Nanobody edits against a cytoplasmic protein from the Brucella/Ochrobactrum group

The site on this target, a cytoplasmic protein from the Brucella/Ochrobactrum group, mixes aromatic and aliphatic side chains with charged ones across strands and loops. A binder must cover nonpolar surface while leaving polar groups paired or exposed to water. All structures and changes in binding described here came from computation, not experiment.

Target sequence: MDIEKLLQEAITKPSDEVLAAAPFLDGWWIIQAGHFLRARGQVDGHPSICDPYVTTSPVMGFNVDEGWMRTRSRYYRIGSPIDLDKLRLVEAIPIQDANHMLERMRLQLRDELDAGRKNRLH

Starting nanobody sequence: QLQLVESGGGLVQAGGSMRLSCAASGSISNDAMGWHRQAPGKQRELVAAIIGGYPIYDDSVKGRFTISRDNTKNTVYLQMNSLKVEDTAVYYCARTVFSEDSSKTYWGQGTQVTVSS

Folding the sequences together gives this model.
Amino acid sequence: MDIEKLLQEAITKPSDEVLAAAPFLDGWWIIQAGHFLRARGQVDGHPSICDPYVTTSPVMGFNVDEGWMRTRSRYYRIGSPIDLDKLRLVEAIPIQDANHMLERMRLQLRDELDAGRKNRLH
Amino acid sequence: QLQLVESGGGLVQAGGSMRLSCAASGSISNDAMGWHRQAPGKQRELVAAIIGGYPIYDDSVKGRFTISRDNTKNTVYLQMNSLKVEDTAVYYCARTVFSEDSSKTYWGQGTQVTVSS
Repeated sequence: MDIEKLLQEAITKPSDEVLAAAPFLDGWWIIQAGHFLRARGQVDGHPSICDPYVTTSPVMGFNVDEGWMRTRSRYYRIGSPIDLDKLRLVEAIPIQDANHMLERMRLQLRDELDAGRKNRLH
Repeated sequence: QLQLVESGGGLVQAGGSMRLSCAASGSISNDAMGWHRQAPGKQRELVAAIIGGYPIYDDSVKGRFTISRDNTKNTVYLQMNSLKVEDTAVYYCARTVFSEDSSKTYWGQGTQVTVSS
């Protein structure tokens, strides 16, 4: 996996062609599983999952207004996030908190890439 | 231990109503519950799903079908109104159980719904 490309994709709206081929994630919410954030929700069109609900690979970024999410494995088209006033699962992280946590995670990965690059140049 | 028992299927005339029930063994409070259907020669497709009080519907059934759950009875329901011949299918209850970093879906045996004109 090219981590540099992944970090760029995590903040960039994909092409319409990529989104048209992506699975659709609806009624979704963010959870914290160990050191990673993951999404859960109803899924349609997933290439390897037949189940109606998914827990995704680690989330790298998403944009609700533009309708996409990038996980470690793939893009998703995303519908409405679940209404946390109606969902009583303690696990759910509010969207704005998840965005801030993902921004910090991406910065840390960037720093680790830069440190690894310097080590190989010596 | 992972039993889902569907009931309520059968024969109904177009324009009629029918209610499906799915009783689960054990608590469903933290699970996603849903109904899927498979018509002859077609792939199984989502009809409706619910987690907590948050329902999701396929566009073909919006306004006609209502999913609900009763956590005290560990039962999920599908109220089907204004039934059409194209609603004819085997209807399957689905239960998705979440763990820390994964999920697993269990299926019932299915119940036949036949809508005649």

Residues were numbered sequentially along each chain, not by an antibody scheme. Every edit was made in the binder, on the best design so far.

Trial 1. With p.Gly53Glu in CDR2, the design came out far ahead in the prediction. The starting nanobody could not be placed reliably on the target. Glu53 formed a salt bridge with target Arg88 and lay against target Lys86, with a hydrogen bond between their backbones. An acidic side chain probably helped anchor the loop at this basic patch, and the edit was carried forward.

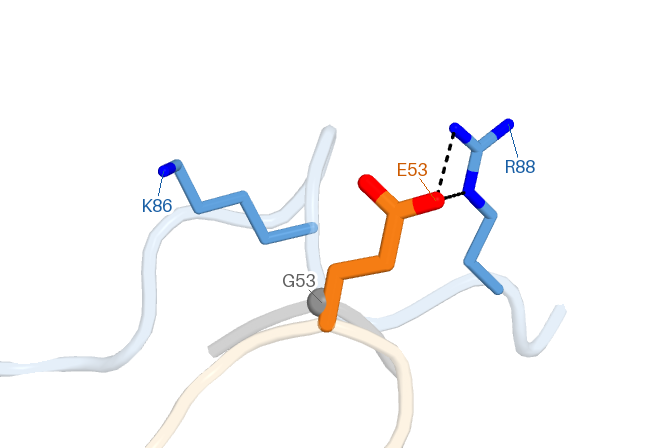
The p.Gly53Glu edit beside target Lys86 and Arg88, with the old residue gray, the new one orange and target residues blue. Each close-up shows one of several predicted models, with close polar atoms joined by dashes; the text counts only contacts that most of the models share.

Trial 2. The CDR2 edit p.Gly52Ala was predicted to be highly damaging and was dropped. Gly52 had grazed target Lys86 and Leu87, and the variant had no dependable binding mode. In this version of the loop, even a methyl group may have disturbed the fit.

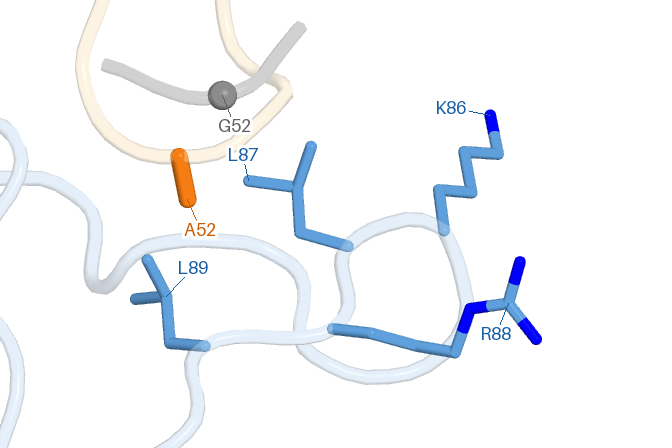
The p.Gly52Ala edit with target Lys86, Leu87, Arg88 and Leu89.

Trial 3. In CDR1, p.Ala32Tyr put the design far behind in the prediction. Ala32 had rested against target Tyr53, where a phenol ring probably lacked room. The variant's placement was uncertain, and alanine was retained.

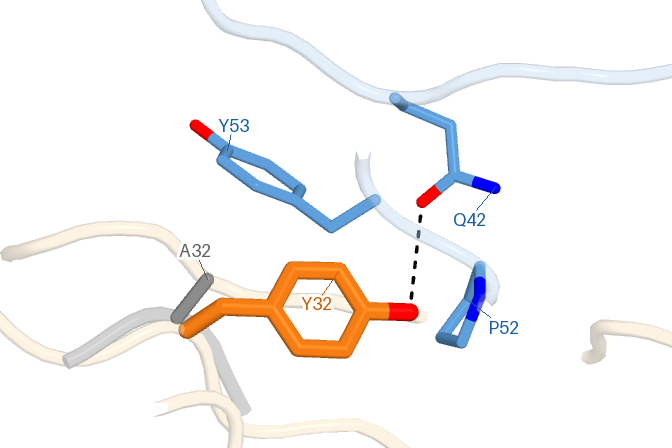
The p.Ala32Tyr edit with target Gln42, Pro52 and Tyr53.

Trial 4. The CDR2 variant p.Gly52Tyr was expected to be a much weaker binder. Glycine's light contact with target Lys86 and Leu87 gave way to a poorly defined complex, plausibly because the ring crowded that stretch. Glycine stayed.

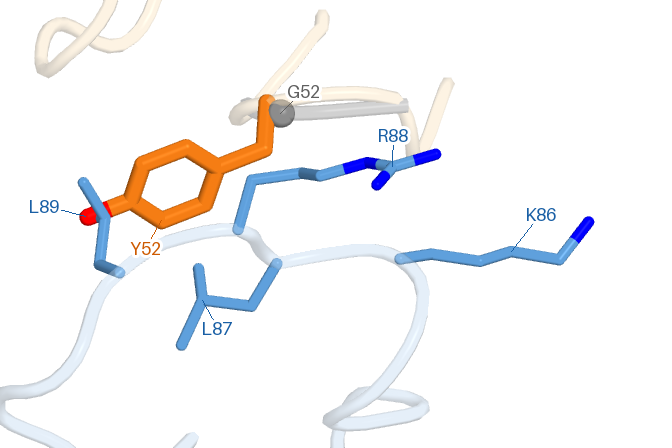
The p.Gly52Tyr variant overlaid on the earlier pose, near target Lys86 to Leu89.

Trial 5. Together, p.Ala32Val, p.Ile50Val and p.Thr105Trp, one in each CDR, came out far behind in the prediction and were discarded. Ala32 had touched target Tyr53, Ile50 had brushed it, and Thr105 had leaned on target Pro52. No reliable arrangement remained. Added bulk at binder position 32 or 105 could have been responsible, but the effects were not separable.

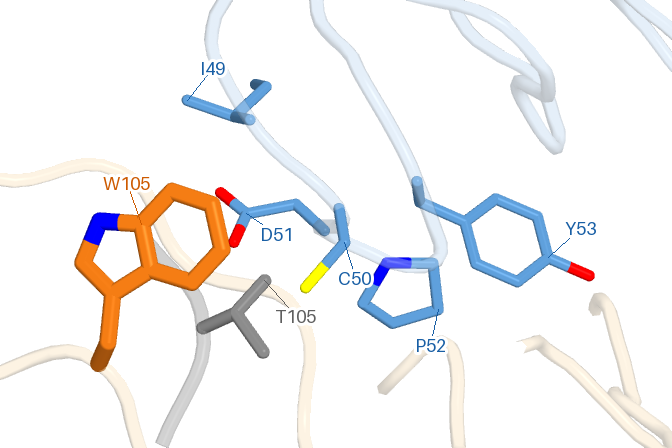
The p.Thr105Trp edit overlaid on the earlier pose, near target Asp51, Pro52 and Tyr53.

Trial 6. The edit p.Ile50Phe in CDR2 was predicted to be severely damaging and was not kept. Ile50 had only just reached target Tyr53, and with phenylalanine the binder's position became uncertain. So slight a contact did not explain the size of the loss.

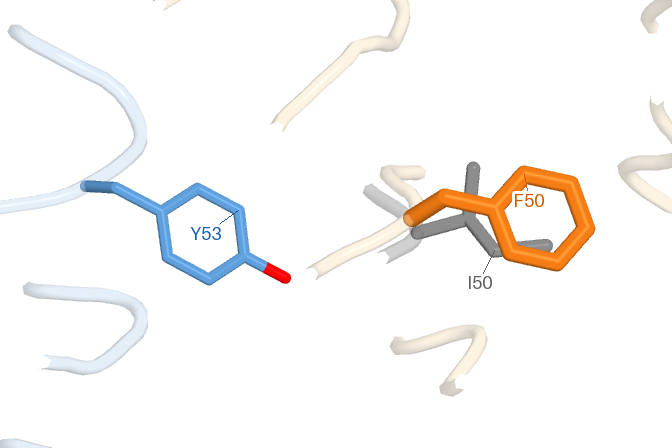
The p.Ile50Phe variant overlaid on the earlier pose, beside target Tyr53.

Trial 7. Combining p.Tyr54Lys in CDR2 with p.Ser102Tyr and p.Ser103Tyr in CDR3 was expected to give a much weaker binder. Tyr54 had covered target Gly27, Ile82, Asp83 and Lys86. The Ser102 backbone had hydrogen-bonded to target Arg40, and Ser103 to target Thr55. The variant lacked a clear docking position and was set aside. Lost aromatic packing, charge repulsion or crowding in CDR3 could each have contributed.

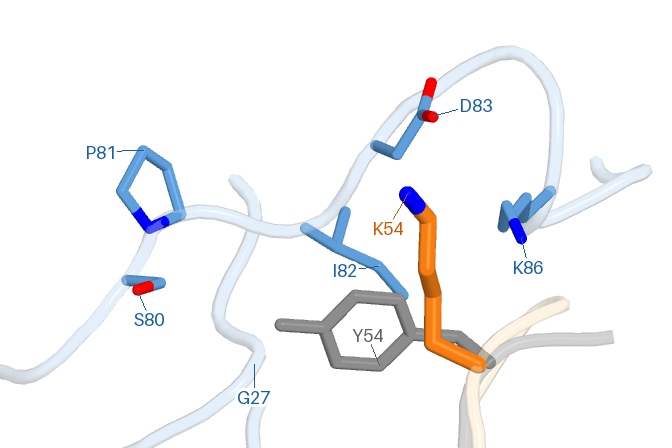
The p.Tyr54Lys edit overlaid on the earlier pose, near target Gly27, Ile82, Asp83 and Lys86.

Trial 8. With p.Tyr54Phe in CDR2, the design fell far behind in the prediction. Phenylalanine preserved the ring that had met target Gly27, Ile82, Asp83 and Lys86, yet no trustworthy complex emerged. The hydroxyl apparently mattered, although it had shown no hydrogen bond to the target that would explain why. Tyrosine was retained.

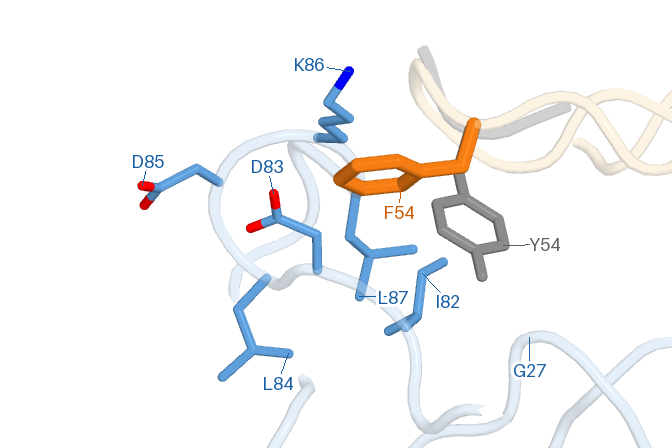
The p.Tyr54Phe variant overlaid on the earlier pose, near target Gly27 and Ile82 to Leu87.

Trial 9. In CDR2, p.Ile51Trp was predicted to be highly damaging and was rejected. Ile51 had occupied a hydrophobic patch formed by target Trp29, Tyr53, Leu87 and Leu89. The variant could not be seated with confidence, suggesting that the rigid indole was too large.

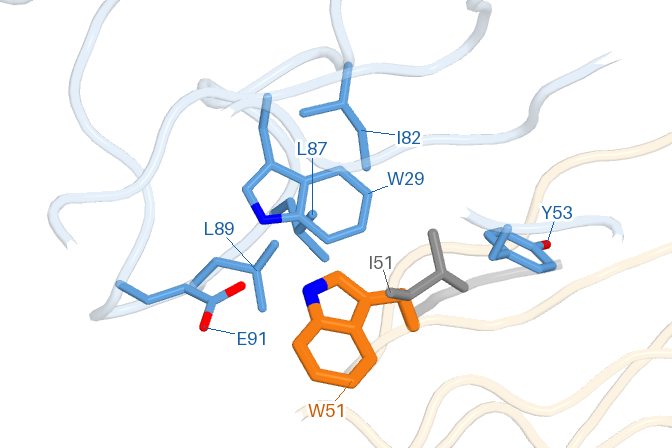
The p.Ile51Trp edit with target Trp29, Tyr53, Leu87 and Leu89.

Trial 10. A much weaker binder was expected from p.Phe98Leu in CDR3. Phe98 had lain against target Trp29, Arg40 and Tyr53, whereas leucine left the binding mode unresolved. A flat ring probably suited these aromatic and guanidinium groups better than a branched chain, and phenylalanine stayed.

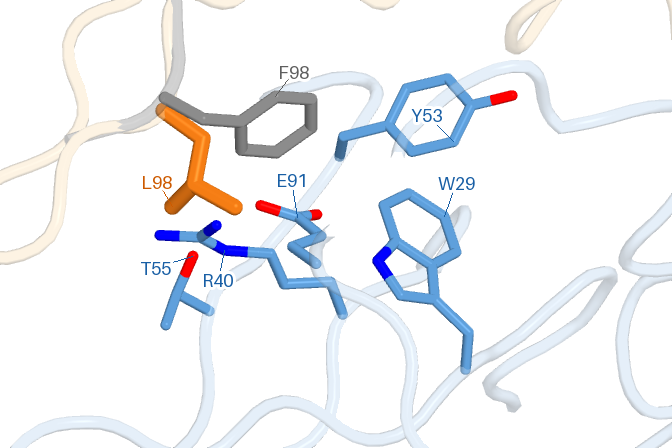
The p.Phe98Leu variant overlaid on the earlier pose, near target Trp29, Arg40 and Tyr53.

Trial 11. The CDR2 variant p.Ile51Phe came out far behind in the prediction and was dropped. Phe51 still met target Trp29, Tyr53 and Leu89, but no longer Leu87. Binder Asn30 lost contact with target Leu89, and Glu53 lost its packing and backbone hydrogen bond with target Lys86. The ring seemed to fit only by displacing its surroundings.

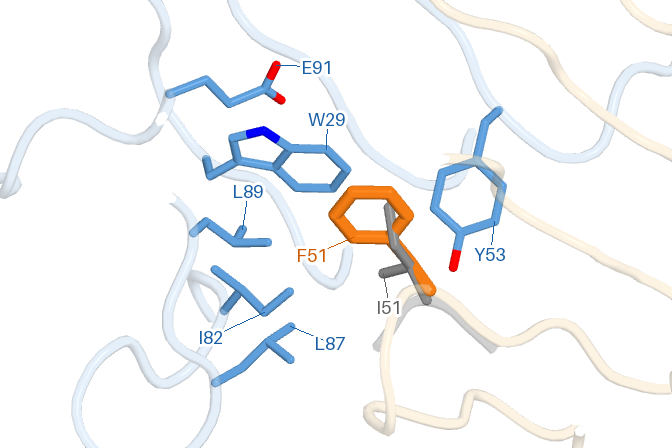
The p.Ile51Phe edit with target Trp29, Tyr53, Leu87 and Leu89.

Trial 12. The edit p.Thr96Ile in CDR3 was predicted to be very damaging and was not kept. Thr96 had sat against target Tyr53, and the variant had no well-supported orientation. Either the small size or the hydroxyl of threonine may have mattered.

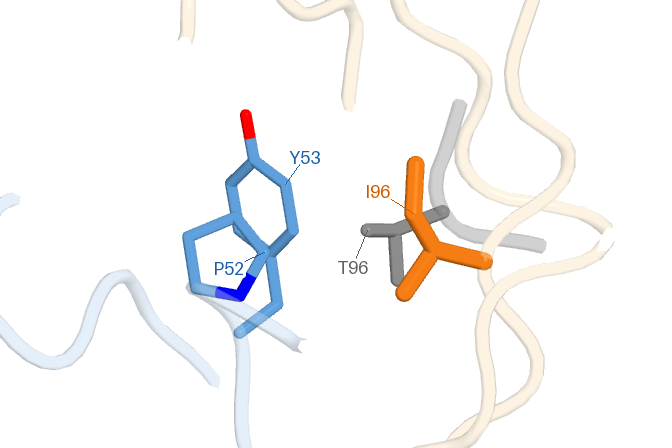
The p.Thr96Ile edit with target Pro52 and Tyr53.

Trial 13. Together, p.Ile51Met and p.Gly52Ala in CDR2 and p.Asp101Phe in CDR3 were predicted to be advantageous, and all were carried forward. Met51 kept contact with target Trp29 and Leu89, left Tyr53 and Leu87, and reached Ile82. Ala52 settled against target Leu87. Asp101 had touched target Arg38, whereas Phe101 covered target Ala33 and Gly34. New hydrogen bonds joined the binder's Glu100 backbone to target Arg40 and its Thr105 to target Asp51, while Glu53 lost its interactions with target Lys86 and Arg88. Flexible methionine may have accommodated the alanine that had fared poorly alone, but no single edit could be credited.

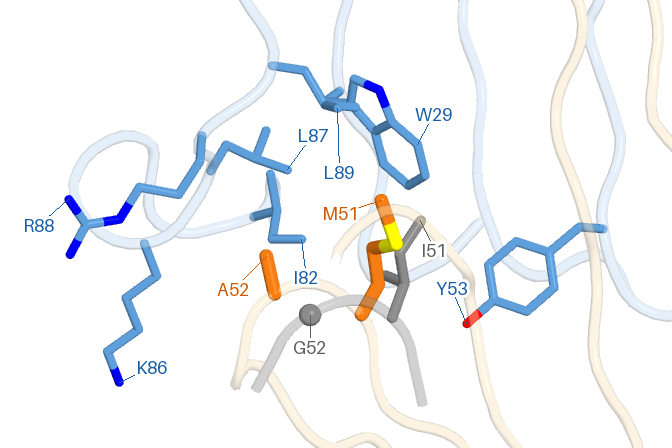
The p.Ile51Met and p.Gly52Ala edits with target Trp29, Tyr53, Ile82, Leu87 and Leu89.

Trial 14. With p.Ala49His and p.Tyr54Trp in CDR2 and p.Thr96Asp in CDR3, the design came out far behind in the prediction. Thr96 and, marginally, Ala49 had touched target Tyr53, while Tyr54 had met target Gly27 and Ile82. The variant could not be positioned reliably and was discarded. Larger rings or a charge beside the target's tyrosine were possible causes.

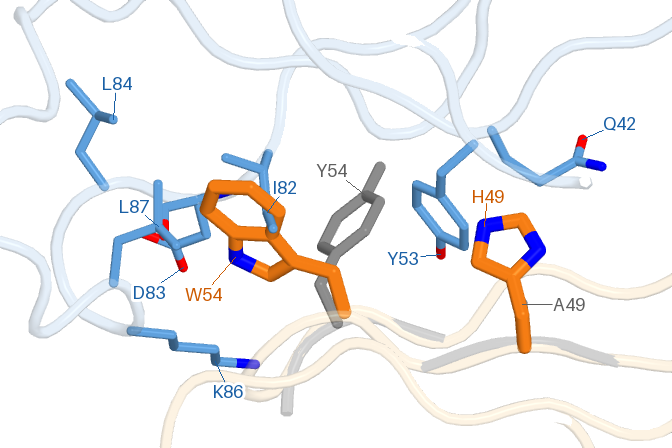
The p.Tyr54Trp and p.Ala49His edits overlaid on the earlier pose, near target Gln42, Tyr53 and Ile82.

Trial 15. Combining p.Asn30Met, p.Ala49Trp and p.Thr96Lys, one in each CDR, was predicted to be severely damaging. Asn30 had no persistent target contact by then, while Ala49 and Thr96 bordered target Tyr53. No convincing complex formed, perhaps because of crowding around that ring, and none of the edits was kept.

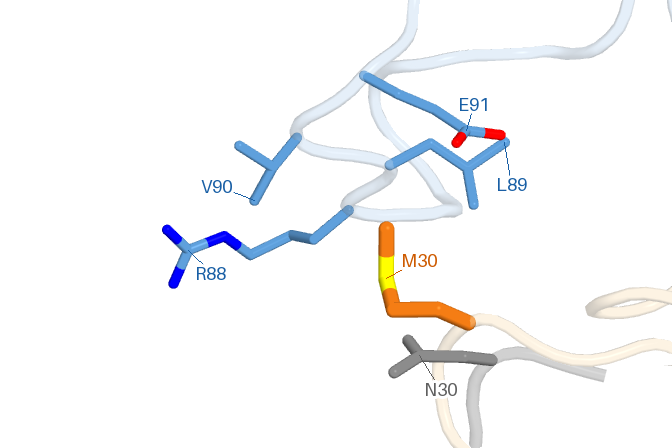
The p.Asn30Met edit with target Arg88, Leu89, Val90 and Glu91.

Trial 16. The CDR1 variant p.Ala32Leu was expected to be a far weaker binder and was rejected. Alanine's contact with target Tyr53 gave way to an uncertain placement. As with the tyrosine and valine variants at binder position 32, the result was consistent with room for little more than a methyl group.

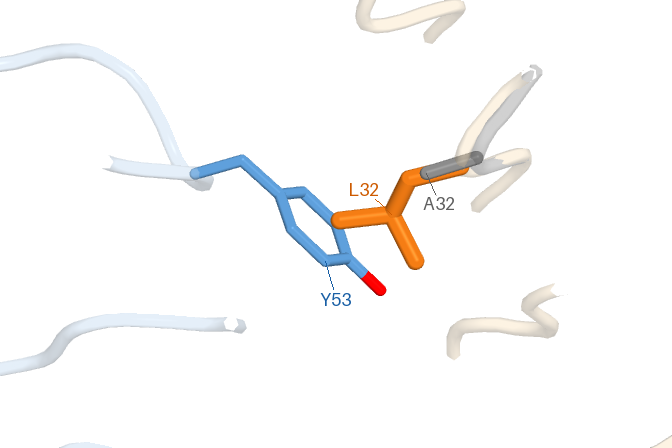
The p.Ala32Leu variant overlaid on the earlier pose, beside target Tyr53.

Trial 17. In CDR3, p.Ser103Asn came out ahead in the prediction and was kept. In the best design so far, Ser103 had only skimmed target Asp51 and Tyr53. Asn103 hydrogen-bonded to target Asp51 and Thr55 and to the backbone of target Tyr53 and Thr55, and it packed against target Tyr53 and Val54. Its longer side chain, with an amide that both donates and accepts hydrogen bonds, probably reached partners that serine could not.

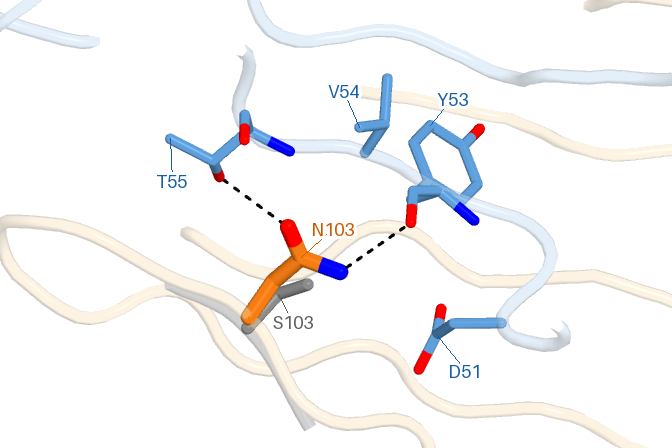
The p.Ser103Asn edit with target Asp51, Tyr53, Val54 and Thr55.

The best design overall came from trial 17 and carried p.Ile51Met, p.Gly52Ala, p.Gly53Glu, p.Asp101Phe and p.Ser103Asn. It had a confidently modelled interface and was expected to be a much stronger binder than the starting nanobody.

Final sequence: QLQLVESGGGLVQAGGSMRLSCAASGSISNDAMGWHRQAPGKQRELVAAIMAEYPIYDDSVKGRFTISRDNTKNTVYLQMNSLKVEDTAVYYCARTVFSEFSNKTYWGQGTQVTVSS

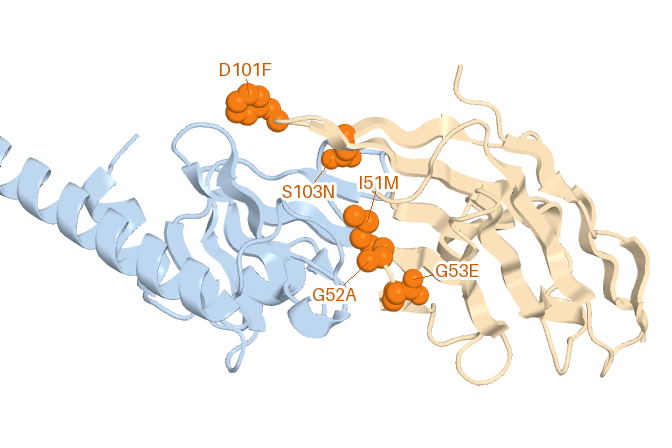
The whole final complex, with the target pale blue, the binder pale orange and side chains that differ from the start as orange spheres.

The predictions favored small residues at binder positions 32, 49 and 96 around target Tyr53, an aromatic Phe98 against target Trp29, Arg40 and Tyr53, and Tyr54 over target Gly27 and Ile82. Flexible Met51, small Ala52 and aromatic Phe101 were favored as a nonpolar set. Polar recognition came from the CDR3 backbone at target Arg40, from Asn103 along the target's Tyr53 to Thr55 strand, and from Asn103 and Thr105 at target Asp51. Acidic Glu53 brought a large predicted gain, although its contacts later disappeared and its continued value went untested. The predictions argued against added bulk at binder position 32, aromatic rings at positions 50 to 52, and even modest replacements of Tyr54, Thr96 or Phe98.